The binder covers a lysine-rich surface formed by a helix and the neighbouring strand edge of its target, an Na+-translocating membrane potential-generating system MpsC domain-containing protein from Paenibacillaceae.

Target sequence: MMIAKGNEMTELKKLLSRFYNEVNKEIYGFGVNQLKISIEDNIIHFLVKHQRIVALKALELRHASTKLAVDHALHSEFKLRFLEKVEAETDLKVVSILRDYDPSTEWASTLAILE

Starting binder, a 94-residue minibinder: SLDLTDEEYKELAEELADLFAENPDEEVTFTDANGEEVTVPAGSLRIMFADDDDAELIFVMVDGADDGVPFTELLQDENFLAFAIYLIEKAAAQ

All structures and outcomes here are model predictions, and experiments might show otherwise. Each design alters the binder and is compared with the incumbent, the best design so far.

Binder M48, on strand 3, packs against target K13, K14 and I37. Does M48→I gain or lose affinity? It is predicted to lose affinity. Isoleucine touches target S17 and L35 instead, and its shorter, branched side chain probably cannot reach as far as methionine.

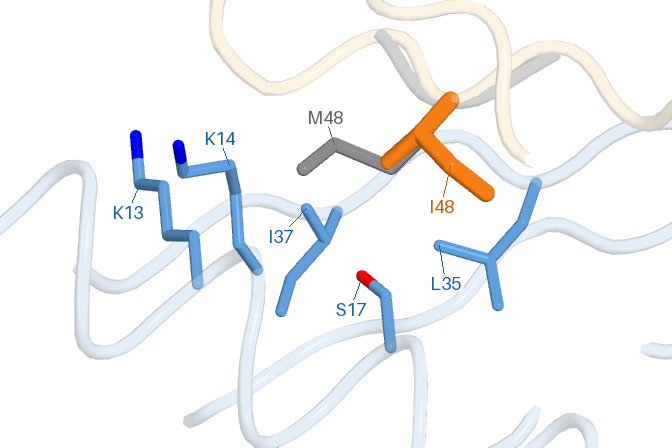
M48→I beside target K13, K14, S17, L35 and I37, with the old side chain gray, the new one orange and the target's residues blue. These views use one predicted model apiece and draw its polar contacts as dashes; the text goes by what most predictions agree on, which may be fewer bonds.

Binder K10, in helix 1, lies near the like charge of target K36. True or false: K10→W strengthens binding. False; predicted binding gets much weaker. Tryptophan removes the charge and packs on K36, so the contacts do not explain the loss.

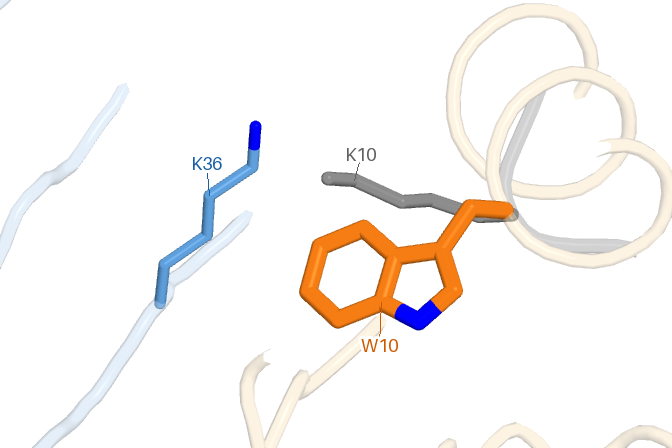
K10→W beside target K36.

Binder D18, in helix 1, forms a salt bridge with target K49. What is the call on D18→E: keep, cut or indifferent? Indifferent; modelled binding is flat. Glutamate retains the bridge and adds packing on K49, whose flexible side chain can presumably meet either acid.

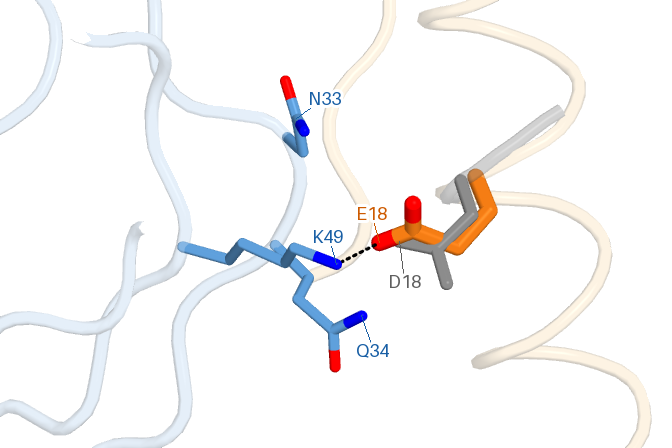
D18→E with target N33, Q34 and K49.

Binder N79, in helix 3, has no lasting contact with the target. Is N79→A worth pursuing? Not for binding, which is predicted to stay about the same. Alanine makes no steady contact either, as expected away from the interface.

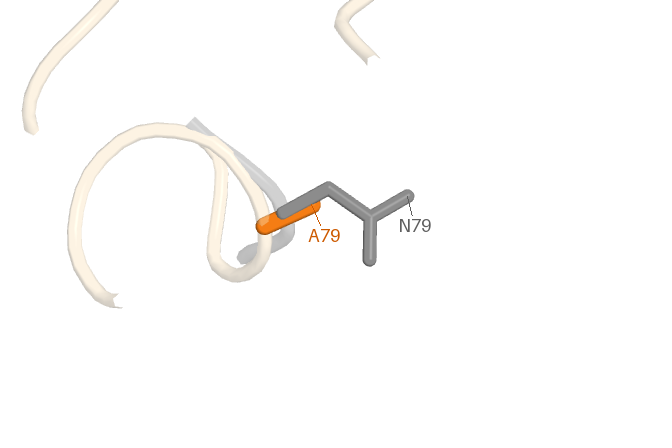
N79→A, with no target residue near enough to draw.

Binder E14, in helix 1, packs and forms a salt bridge with target K36. Should E14→S be considered a downgrade? No, it is predicted to be a lateral move. Serine hydrogen-bonds to target Q34, and binder K10 no longer sits near K36, which together may offset the lost bridge.

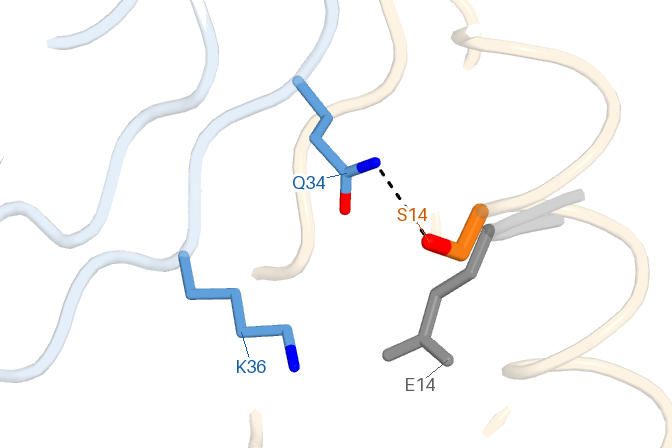
E14→S with target Q34 and K36.

Binder F49, on strand 3, packs on target Q34 and K36 while its backbone pairs with target L35 and I37. Does F49→Q gain or lose affinity? It is predicted to lose a great deal. No reliable bound arrangement emerges. Glutamine could make the same backbone bonds, so the ring probably supplies packing that holds the strand in place.

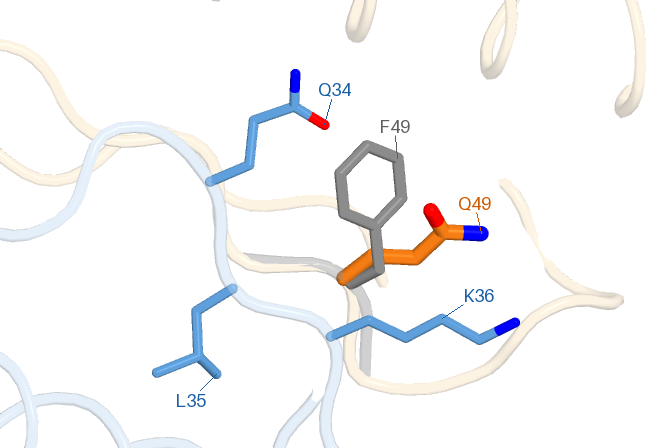
F49→Q with target Q34, L35 and K36.

Binder I47, on strand 3, makes backbone hydrogen bonds with target N33 and L35. True or false: I47→M strengthens binding. True, predicted binding improves, and this design becomes the incumbent. The pairing persists, binder D18 gains a hydrogen bond to target Q34 and binder R46 one to target N21, while binder F49 leaves Q34. An unbranched side chain may let its neighbours settle better.

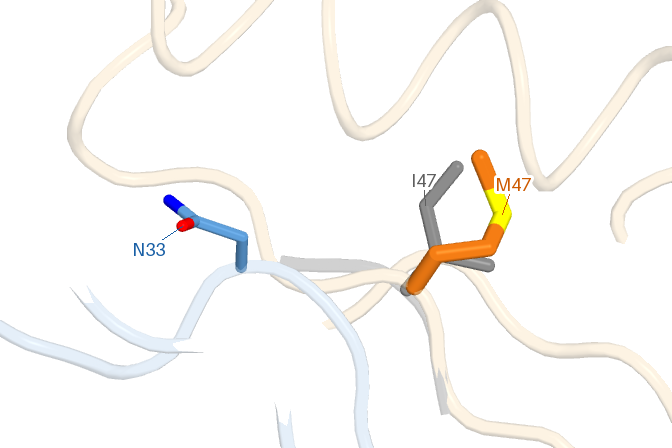
I47→M beside target N33.

In this incumbent, binder M48 rests on target K13, K14 and S17. Is M48→S one to keep, cut or shrug at? Cut; modelled binding worsens sharply. Serine hydrogen-bonds to S17 but gives up the packing, and binder R46 loses its bonds to target S17 and N21. As with isoleucine, the likely shortfall is nonpolar reach along the lysines' carbon chains.

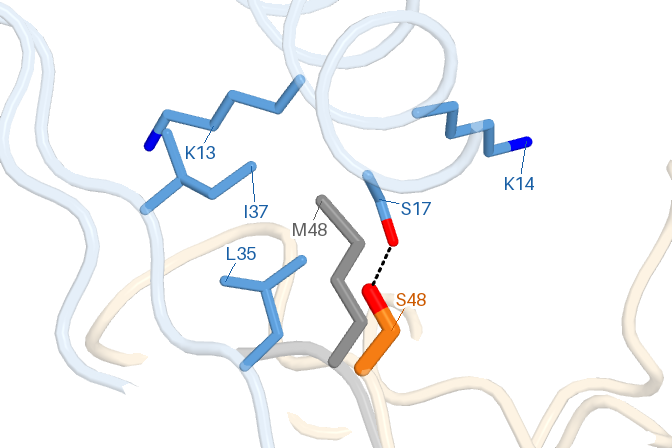
M48→S with target K13, K14, S17, L35 and I37.

Binder F59, on strand 4, packs on target T10 and K14. Is F59→Q worth pursuing? No, it is predicted to bind far worse. Glutamine keeps K14 but loses T10, and contacts shift around binder R46 and M48. A flexible amide is probably a poor substitute for a broad ring against this helix.

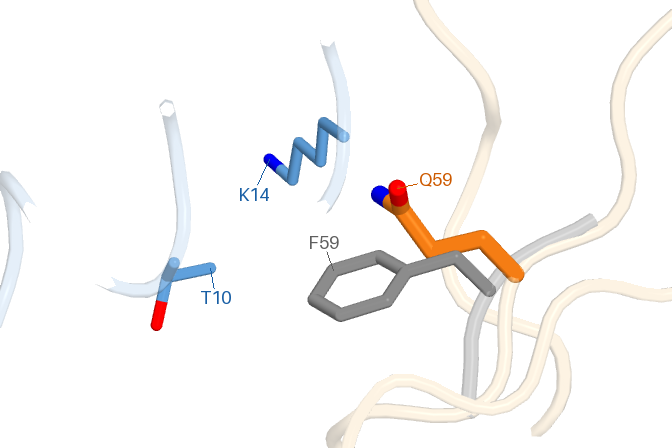
F59→Q with target T10 and K14.

Binder D67, in a loop, forms a salt bridge with target K14 while lying near the like charge of target E11. Is D67→N a downgrade from the incumbent? Yes, a predicted downgrade. Asparagine holds no steady contact, and binder M61 also comes off K14. The attraction to K14 apparently outweighs any repulsion from E11.

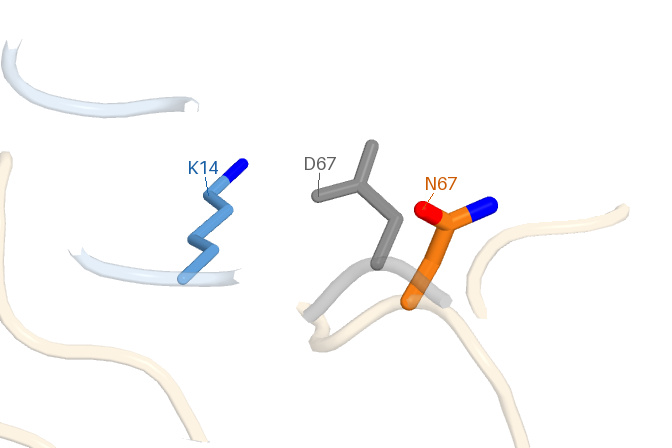
D67→N beside target K14.

Binder D18 now hydrogen-bonds to target Q34 as well as bridging to target K49. Does D18→N gain or lose affinity? Neither; predicted affinity is essentially unchanged. Asparagine hydrogen-bonds to both residues, suggesting that a neutral polar group can stand in for the charge here.

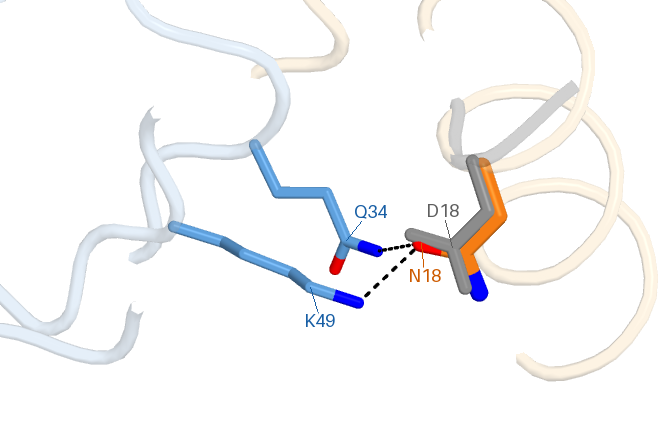
D18→N with target Q34 and K49.

Binder D52, in a loop, only grazes target K36. True or false: D52→G strengthens binding. False; computed binding stays about level. Glycine has no steady contact, and the one it gives up was probably too faint to matter.

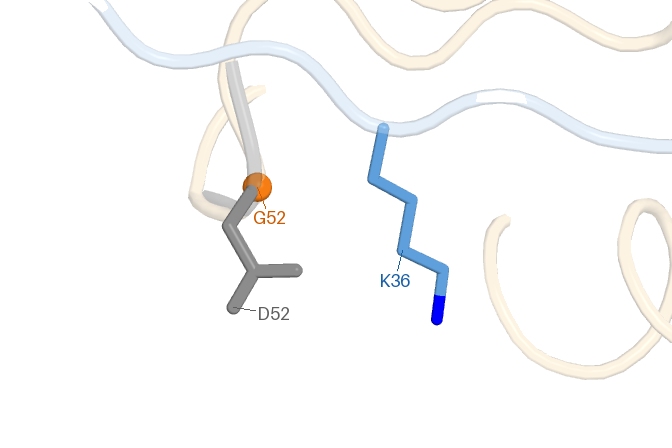
D52→G near target K36.

Binder M47 pairs through its backbone with target N33 and L35. What is the call on M47→V: keep, cut or indifferent? Cut; predicted binding worsens. The pairing survives, but binder F49 returns to target Q34 and binder D18 loses its bond there, much as with isoleucine. Both residues branch next to the backbone, which may fit less well than methionine's long, flexible chain.

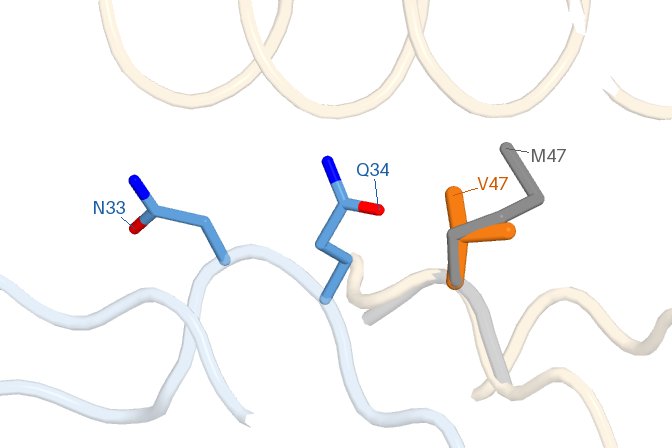
M47→V with target N33 and Q34.

Binder D66, in a loop, just brushes target R18. Is D66→E worth pursuing? No, it is predicted to bind worse. The longer acid still only brushes R18. Binder D18 loses its hydrogen bond to target Q34, but the contacts offer no clear explanation.

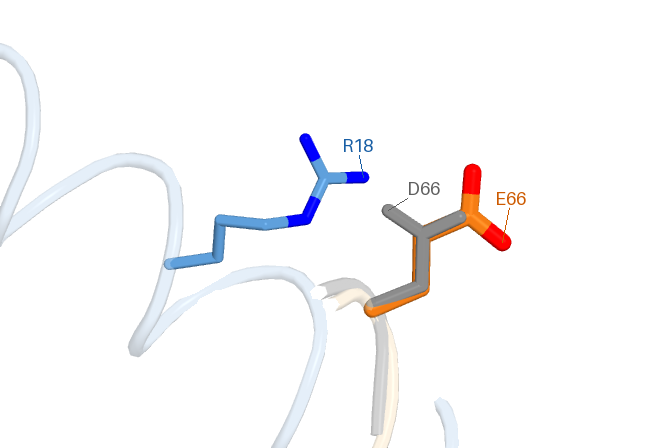
D66→E near target R18.

Binder D18 still links target Q34 and K49 in the incumbent. Should D18→Q count as a downgrade? No, the prediction is essentially a lateral move. Glutamine hydrogen-bonds to K49 without the bond to Q34. Acids and amides of either length perform alike, so a polar partner for K49 seems sufficient.

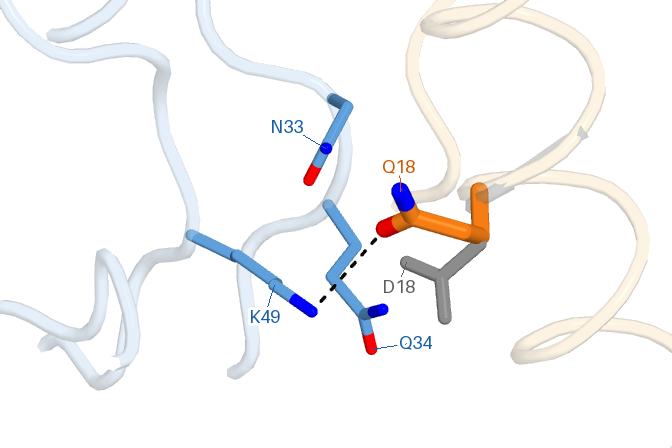
D18→Q with target N33, Q34 and K49.

Binder R46, on strand 3, hydrogen-bonds to target S17 and N21 and packs on target N21 and V32. Does R46→H gain or lose affinity? It is predicted to gain, and becomes the incumbent, carrying M47 with it. Histidine retains those contacts. Binder M48 regains target I37, binder D18 packs on target K49, and binder A17 moves from target Q34 to N33. A compact, mostly neutral ring may suit this positively charged surface better than arginine.

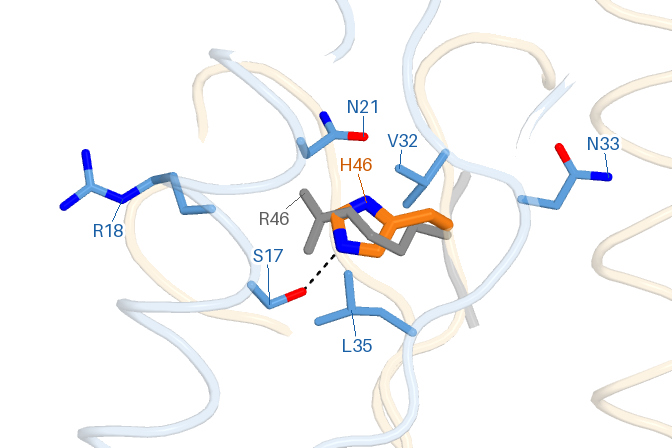
R46→H with target S17, R18, N21, V32, N33 and L35.

Binder A17, in helix 1, packs on target N33. True or false: A17→E strengthens binding. False; predicted binding gets far weaker. The binder no longer finds a dependable placement, plausibly because a larger, charged side chain does not fit against the target strand.

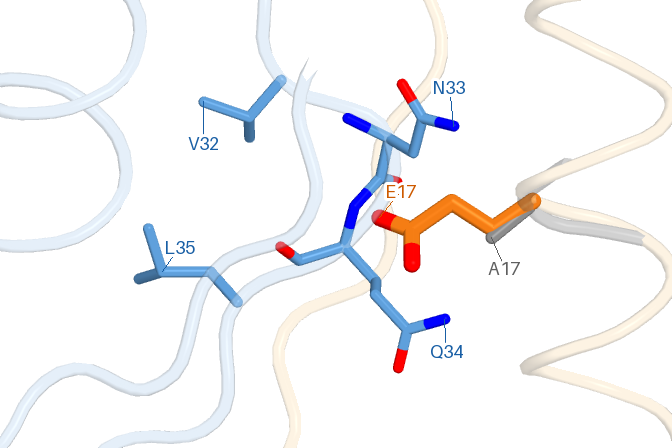
A17→E laid onto the incumbent's pose, with target V32, N33, Q34 and L35.

Binder D63, in a loop, hydrogen-bonds to target N21 and forms a salt bridge with target K25. Is D63→E one to keep, cut or shrug at? Indifferent; modelled binding is flat. Glutamate preserves the bridge and trades the N21 bond for packing on K25, apparently an even exchange.

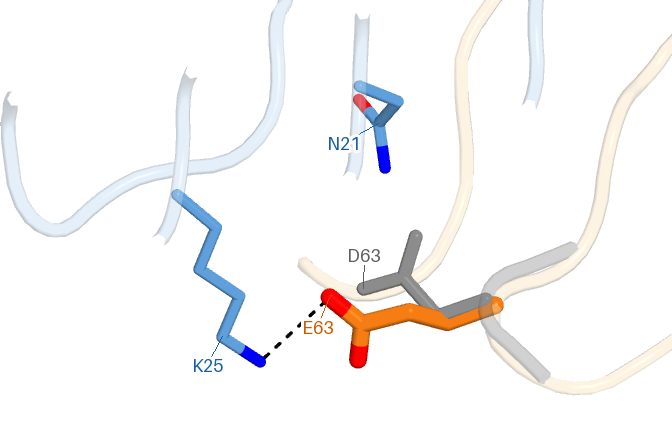
D63→E with target N21 and K25.

The best design overall is R46→H/I47→M, which has a confidently modelled interface and is predicted to bind better than the starting binder.

Final sequence: SLDLTDEEYKELAEELADLFAENPDEEVTFTDANGEEVTVPAGSLHMMFADDDDAELIFVMVDGADDGVPFTELLQDENFLAFAIYLIEKAAAQ

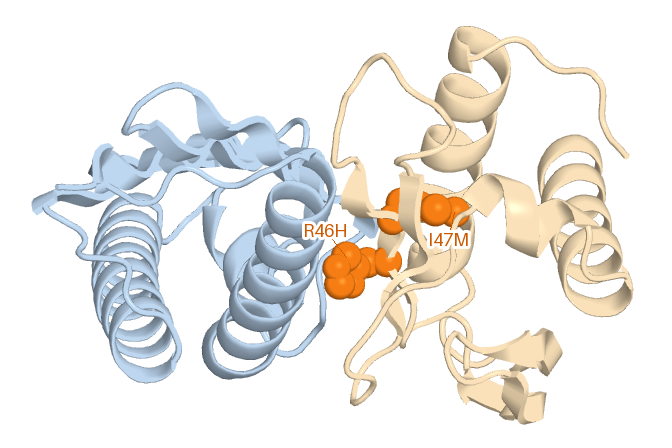
The whole final complex, with the target pale blue, the binder pale orange and the side chains of R46→H/I47→M as orange spheres.

The predictions favor a binder whose strand 3 pairs with the backbone of target N33, L35 and I37. Along that strand they prefer histidine to arginine at 46, facing target S17, N21 and V32, and methionine to branched residues at 47. They also favor methionine's nonpolar reach at 48, across target K13 and K14, and aromatic rings at 49, against target Q34 and K36, and at 59, against target T10 and K14.

Around this core, the predictions favor an acid at binder 67 for target K14 and small alanine at binder 17. Either acid serves at binder 63 opposite target K25, and an acid or amide at binder 18 opposite target K49. Binder positions 14, 52 and 79 tolerate the smaller residues tried. The changes to avoid are polar replacements at binder 48, 49 or 59, isoleucine at 48, glutamate at 17 and loss of the charge at 67, along with K10→W and D66→E, whose predicted costs remain unexplained.